# A nanobody against a Phanerochaetaceae lectin

The target was a lectin from the fungal family Phanerochaetaceae, possibly a single domain of the protein. The nanobody's site lay mostly toward the C-terminus, across neighboring strands, a short loop and the end of the chain.

Target sequence: MTYTISVRVQSDTRVQLVESSVWHYANGGTWNFSAAPDSFVLTMAGSGTSGMLRFQLPSGELFAIAVGIHNYAPWSGVAVDIGPSDTLQVVHKEFYAGGPRSSPTLKDSVGNSKSGLSAGVLYNDTESNDKSYKAVIAIVI

Starting nanobody: QVQLVESGGALVQPGGSLRLSCAASGFTVSGKDSRWYRQAPGKEREWVAGMIPIFGKPSYEDSVKGRFTISRDDARNTVYLQMNSLKPEDTAVYYCNVYDGEHYWGQGTQVTVSS

Predicted complex (target, then binder):
């Protein structure tokens, strides 16, 4: 059973992708970067899979977003105020197993950093169908 | 000439309330990204509250959530920060920021919470 989440970047400023990751229990996932940096597609072989993208602003500020499928439904997360040592190997697992980002599970997410960066993942239900979901990564500085 | 002017900062006792105003001239605040920041002595300026239309609802830094409310009066072209249950830790210069193609900043208003 295959899921896709297509994320389109809508940003006030240019951002650079600096890291990506996939998390899964039994089924795999793959990021497609062919339309980067404007959009990214996560393909997942089943529920219980997610992917993350870590971005850097021109200022050097870092943040990350997560999108995934949990209990057959899309979810998202946003991590702000992260440092260079907060790689996705560290941050991605924090969304699982009672980690500091694991609760609550949210469909749409917004994070607000101390600098005033606001980053969010906003699903568009009217453009989503049959395990194919569309979302916007909104980046506001 | 584009300008943001903050006002309403004062000396208040702990537990008190203040309403800060940020009056804009030379552009309209309606539909724009509005934020409040604060800067305590010896610290970096930090985000406090935001009203960003794409995200729908206002958002707040954790330590002020439930105590502070950002709002806007379009007829007066003014952004507000209502601050209730003030604590000594809220002592800072408060800055208004509005984005309209570029970031506009006010000069700040001093809030001091002390007995």

All structures and binding effects described here were computed, not measured. Residues are numbered sequentially along each chain, without an antibody numbering scheme.

At the start, the binder's Phe55 lay on a patch formed by target Val110, Ser118, Ala119, Gly120, Leu122, Ala138 and Val140. Binder Arg35, Tyr37, Trp47 and His103 hydrogen-bonded to the target's backbone. Each mutant was made from, and compared with, the best design so far, called the working design.

## CDR2 on the hydrophobic patch

The first mutant had tyrosine in place of Ile54 and tryptophan in place of Phe55, and predicted binding was much weaker. Phe55 had covered the patch while Ile54 grazed its edge; with both enlarged, no reliable complex emerged. Crowding is a plausible cause, though neither edit was tested alone.

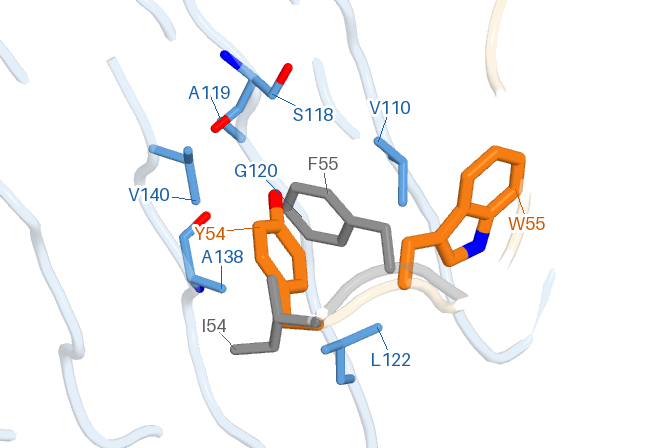
Tyrosine in place of Ile54 and tryptophan in place of Phe55, overlaid on the earlier pose near target Val110, Leu122 and Val140, with old side chains gray, new ones orange and target residues blue. Only one of the repeated predictions is pictured each time, with dashes for its possible hydrogen bonds; the description keeps to bonds found in a majority of the models.

Isoleucine in place of Phe55 was predicted to weaken binding greatly. The model no longer placed the nanobody with any certainty. Hydrophobicity alone seemed insufficient: a flat ring can probably lie against small residues such as target Ala119 and Gly120 in a way that a branched chain cannot.

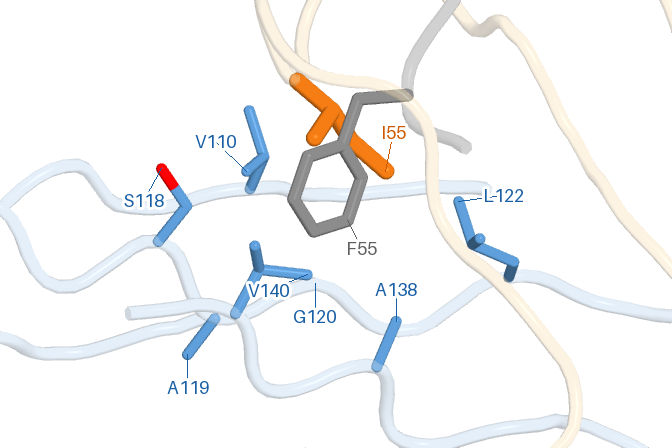
Isoleucine in place of Phe55, with target Val110, Ala119, Gly120 and Val140.

## CDR1 and CDR3 at the periphery

With phenylalanine in place of Val29 in CDR1 and arginine in place of Glu102 in CDR3, predicted binding was stronger. Neither position touched the target consistently, before or after. Elsewhere, binder Arg35 gained a hydrogen bond to target Ser118, and binder Tyr99 settled against target Ile141, whose backbone lost its bond to binder His103. The benefit was presumably indirect and could not be assigned to either edit. Both entered the working design.

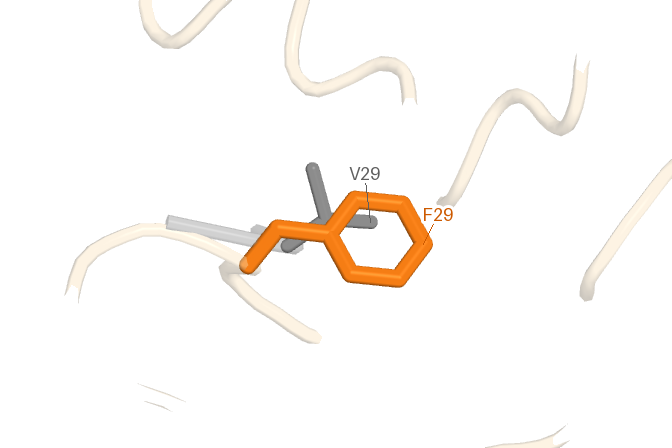
Phenylalanine in place of Val29, with no target residue near enough to draw.

Asparagine in place of Gly31 was predicted to be roughly neutral. Neither residue made lasting contact with the lectin from this CDR1 position, and the glycine stayed.

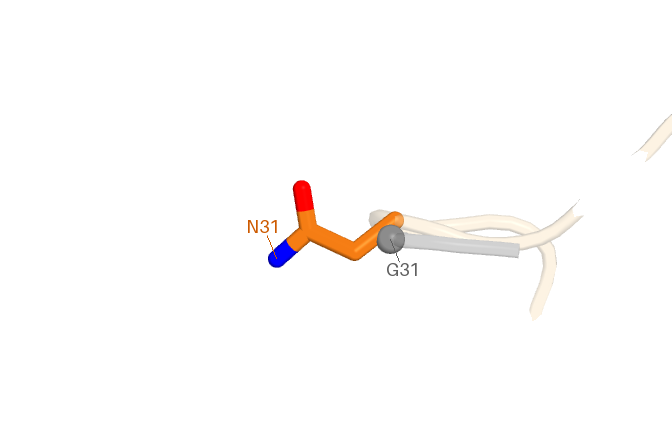
Asparagine in place of Gly31, with no target residue within drawing range.

## The strand face and the target's C-terminus

The next mutant combined isoleucine in place of Phe55 with leucine in place of Ser59, which was predicted to be strongly deleterious. Ser59, also in CDR2, had only brushed target Asn112, and the mutant had no dependable binding mode. Removing the ring from the patch had already done as much by itself, so the leucine's effect remained unknown.

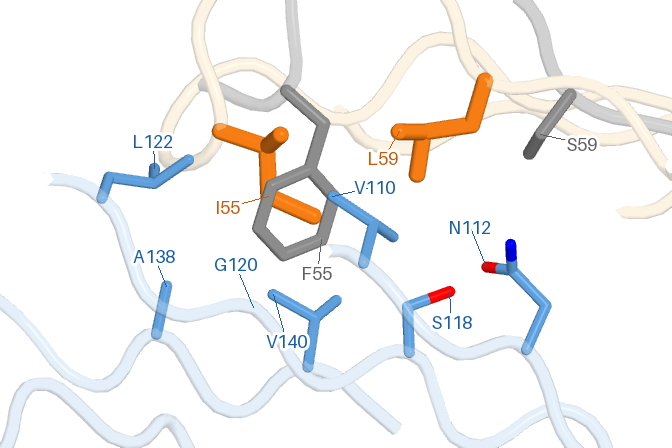
Isoleucine in place of Phe55 and leucine in place of Ser59, near target Val110, Asn112 and Val140.

Asparagine in place of Tyr99, in CDR3, gave weaker predicted binding. The tyrosine had rested against target Asp12 and Ile141. Asparagine kept the Ile141 contact and hydrogen-bonded to its backbone, but did not reach Asp12. Packing was also lost between binder Arg35 and target Ile141, and between binder Ile54 and target Leu122. The new bond apparently did not repay these losses.

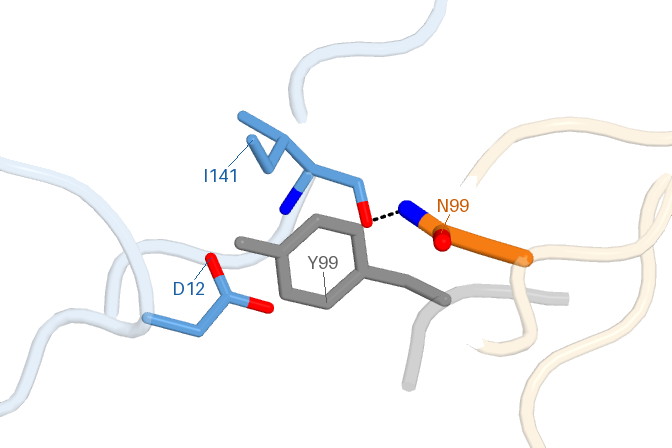
Asparagine in place of Tyr99, beside target Asp12 and Ile141.

Phenylalanine in place of Asp33, in CDR1, was predicted to weaken binding sharply. The aspartate had touched target Val140 and sat near the like charge of target Asp12. Although the edit removed that repulsion, it left no convincing complex, perhaps because the ring was too bulky.

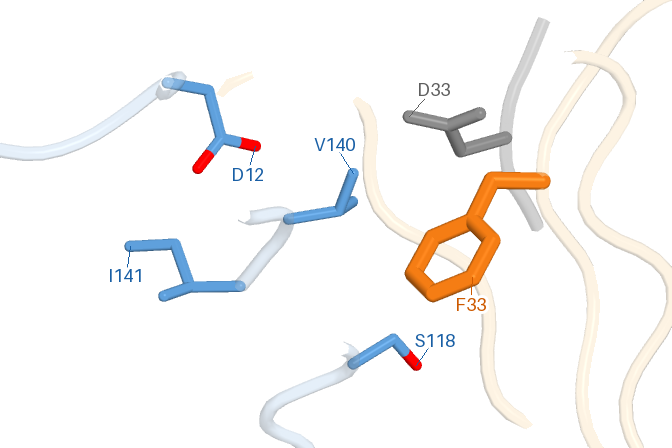
Phenylalanine in place of Asp33, among target Asp12, Ser118, Val140 and Ile141.

With leucine in place of Ile52 and alanine in place of Ile54, predicted binding was far weaker. In CDR2, Ile52 had leaned on target Val140, and Ile54 on target Leu122 and Ala138. Their replacements made only glancing contacts. The nanobody shifted, and its Arg35 and Tyr37 lost hydrogen bonds to the backbone of target Ile141 and Ser115, respectively. Looser CDR2 packing may have unsettled the wider interface.

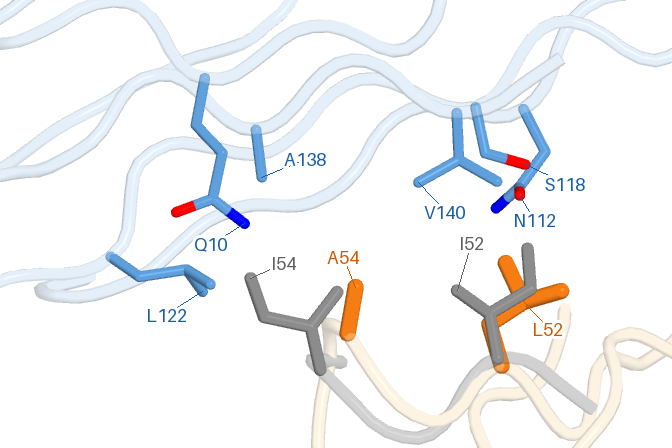
Leucine in place of Ile52 and alanine in place of Ile54, with target Ser118, Leu122, Ala138 and Val140.

Methionine in place of Phe55, together with lysine in place of Ser59, was predicted to be highly deleterious. The ring's broad contact and the serine's light touch on target Asn112 gave way to an uncertain placement. This fitted a preference for phenylalanine on the patch, although the lysine may have contributed.

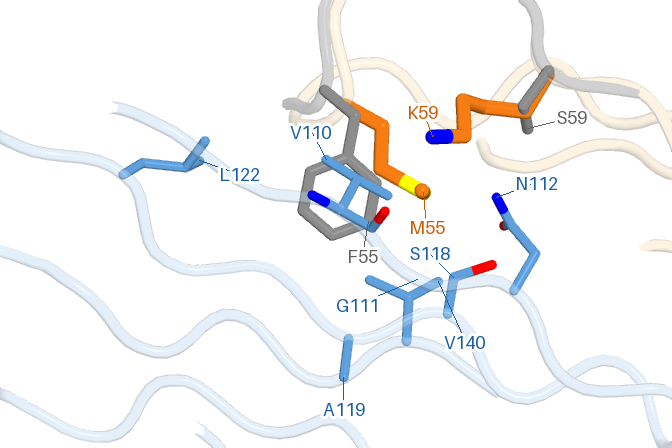
Methionine in place of Phe55 and lysine in place of Ser59, overlaid on the earlier pose near target Val110, Asn112 and Leu122.

Isoleucine in place of Pro53 was predicted to strengthen binding, and it joined the working design. Neither residue engaged the target steadily. However, the binder's framework Tyr37 exchanged its hydrogen bond to the backbone of target Ser115 for bonds to the backbone of Ser113 and Gly116, and came against Lys114. Binder Arg35 let go of target Ile141. Removing proline's backbone constraint may have allowed CDR2 to relax and the nanobody to seat differently.

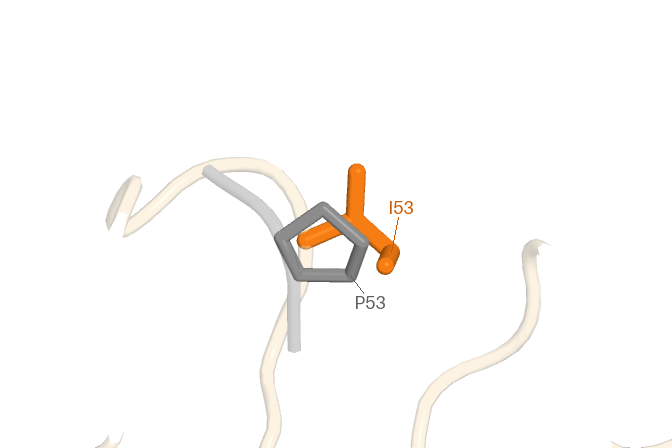
Isoleucine in place of Pro53, with no target residue close enough to show.

Asparagine in place of Tyr99 was then tried on this new background, and predicted binding was stronger. Both side chains lay against target Ile141, so the contacts did not explain the gain. Tyrosine no longer rested on target Asp12, however, and may have had less to lose. The edit was kept. Since the backgrounds differed only at position 53, that CDR2 residue had evidently changed what suited CDR3.

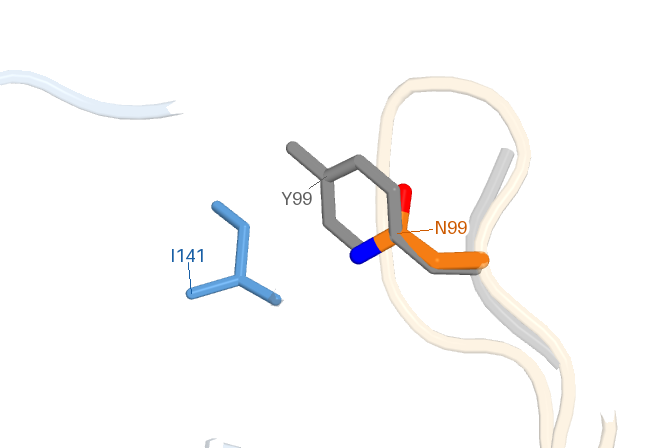
Asparagine in place of Tyr99, next to target Ile141.

Leucine in place of Ile52, now alone, made predicted binding much weaker. Isoleucine had fitted against target Ser118 and Val140, whereas leucine merely skimmed Ser118. Binder Phe55 traded target Ala119 for Leu122, and binder His103 gained a bond to the backbone of target Ser115. Because leucine and isoleucine are isomers, the branch point probably mattered more than size.

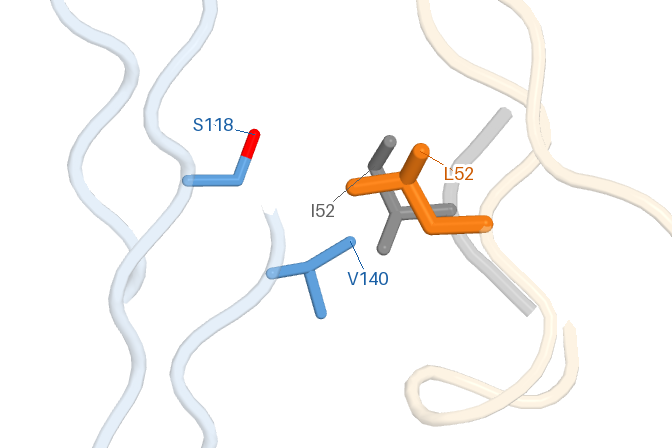
Leucine in place of Ile52, with target Ser118 and Val140.

## Polar side chains around target Val140 and Ile141

Histidine in place of Arg35, in CDR1, was predicted to be severely deleterious. Arginine had hydrogen-bonded to target Ser118 and to the backbone of Gly116 and Val140, and without it no trustworthy arrangement was found. Histidine, shorter and usually uncharged, probably could not span those groups.

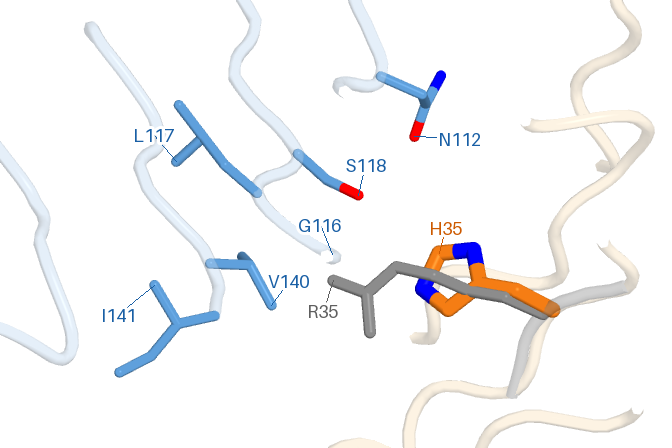
Histidine in place of Arg35, overlaid on the earlier pose near target Gly116, Ser118 and Val140.

Predicted binding was much weaker with valine in place of Asn99. Valine still met target Ile141, but binder Arg35 lost its bond to the backbone of target Val140. A branched, nonpolar residue may have disturbed the arginine's network, though the contacts only partly explained so large an effect.

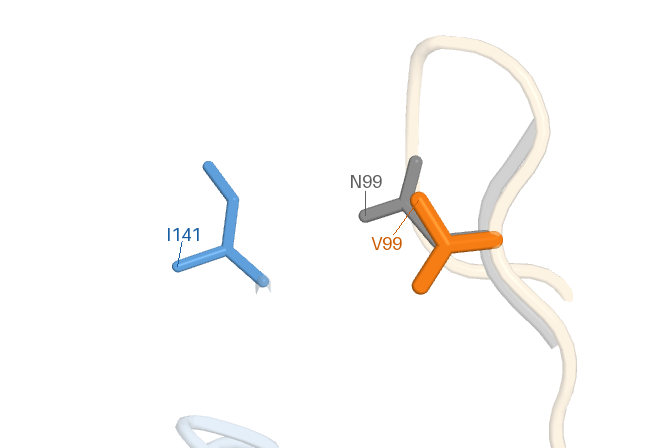
Valine in place of Asn99, beside target Ile141.

Asparagine in place of Asp33 was predicted to weaken binding. Both residues only grazed target Val140. Binder Arg35 regained target Ile141 but stopped lying against Gly116, while binder Tyr37 returned to target Ser115 and left Ser113 and Lys114. Since phenylalanine had also fared poorly here, the aspartate's charge may have helped to position Arg35.

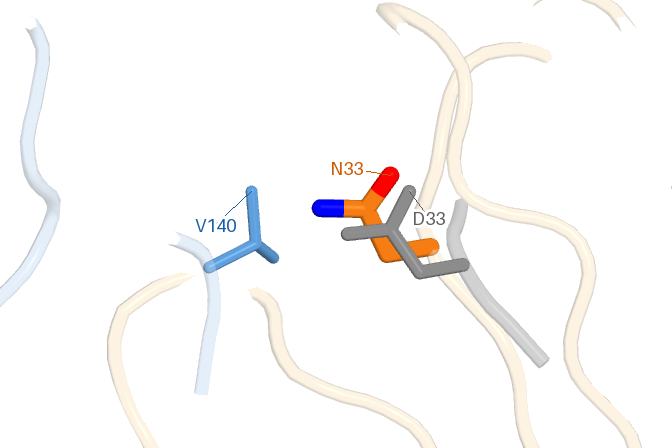
Asparagine in place of Asp33, near target Val140.

## The interface as a whole

The best design carried phenylalanine in place of Val29, isoleucine in place of Pro53, asparagine in place of Tyr99 and arginine in place of Glu102. Its predicted binding was much stronger than that of the starting nanobody, and its interface was modelled with confidence.

Final nanobody: QVQLVESGGALVQPGGSLRLSCAASGFTFSGKDSRWYRQAPGKEREWVAGMIIIFGKPSYEDSVKGRFTISRDDARNTVYLQMNSLKPEDTAVYYCNVNDGRHYWGQGTQVTVSS

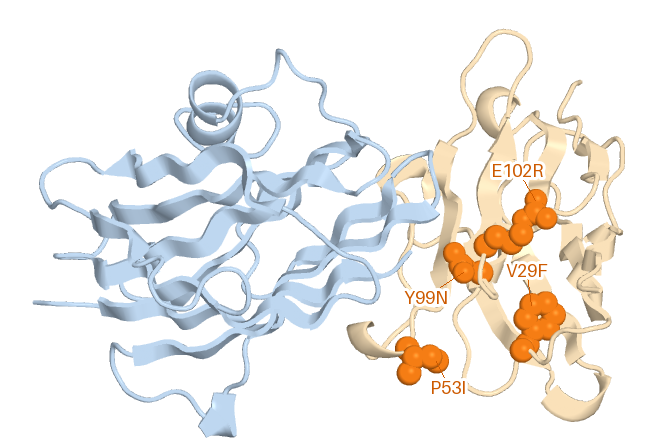
The whole final complex, with the target pale blue, the binder pale orange and the side chains that differ from the start as orange spheres.

On the lectin's strand face, the predictions favored closely fitted hydrophobic side chains: binder Phe55 over target Val110 and Ser118 to Gly120, Ile52 against target Ser118 and Val140, and Ile54, never edited alone, against target Gln10 and Ala138. The polar anchors were Arg35, whose long side chain reached the target's backbone, and Tyr37, which was never edited. Binder Glu44, Trp47 and His103 added packing around them.

The predictions also favored aspartate at binder position 33, isoleucine over proline at 53 and, only with that isoleucine present, asparagine at 99. They argued against replacing Phe55, changing the branching at 52, shortening Arg35 to histidine, adding bulk or removing charge at 33, and putting valine at 99. The predicted gains came from keeping the central side chains and editing the positions around them.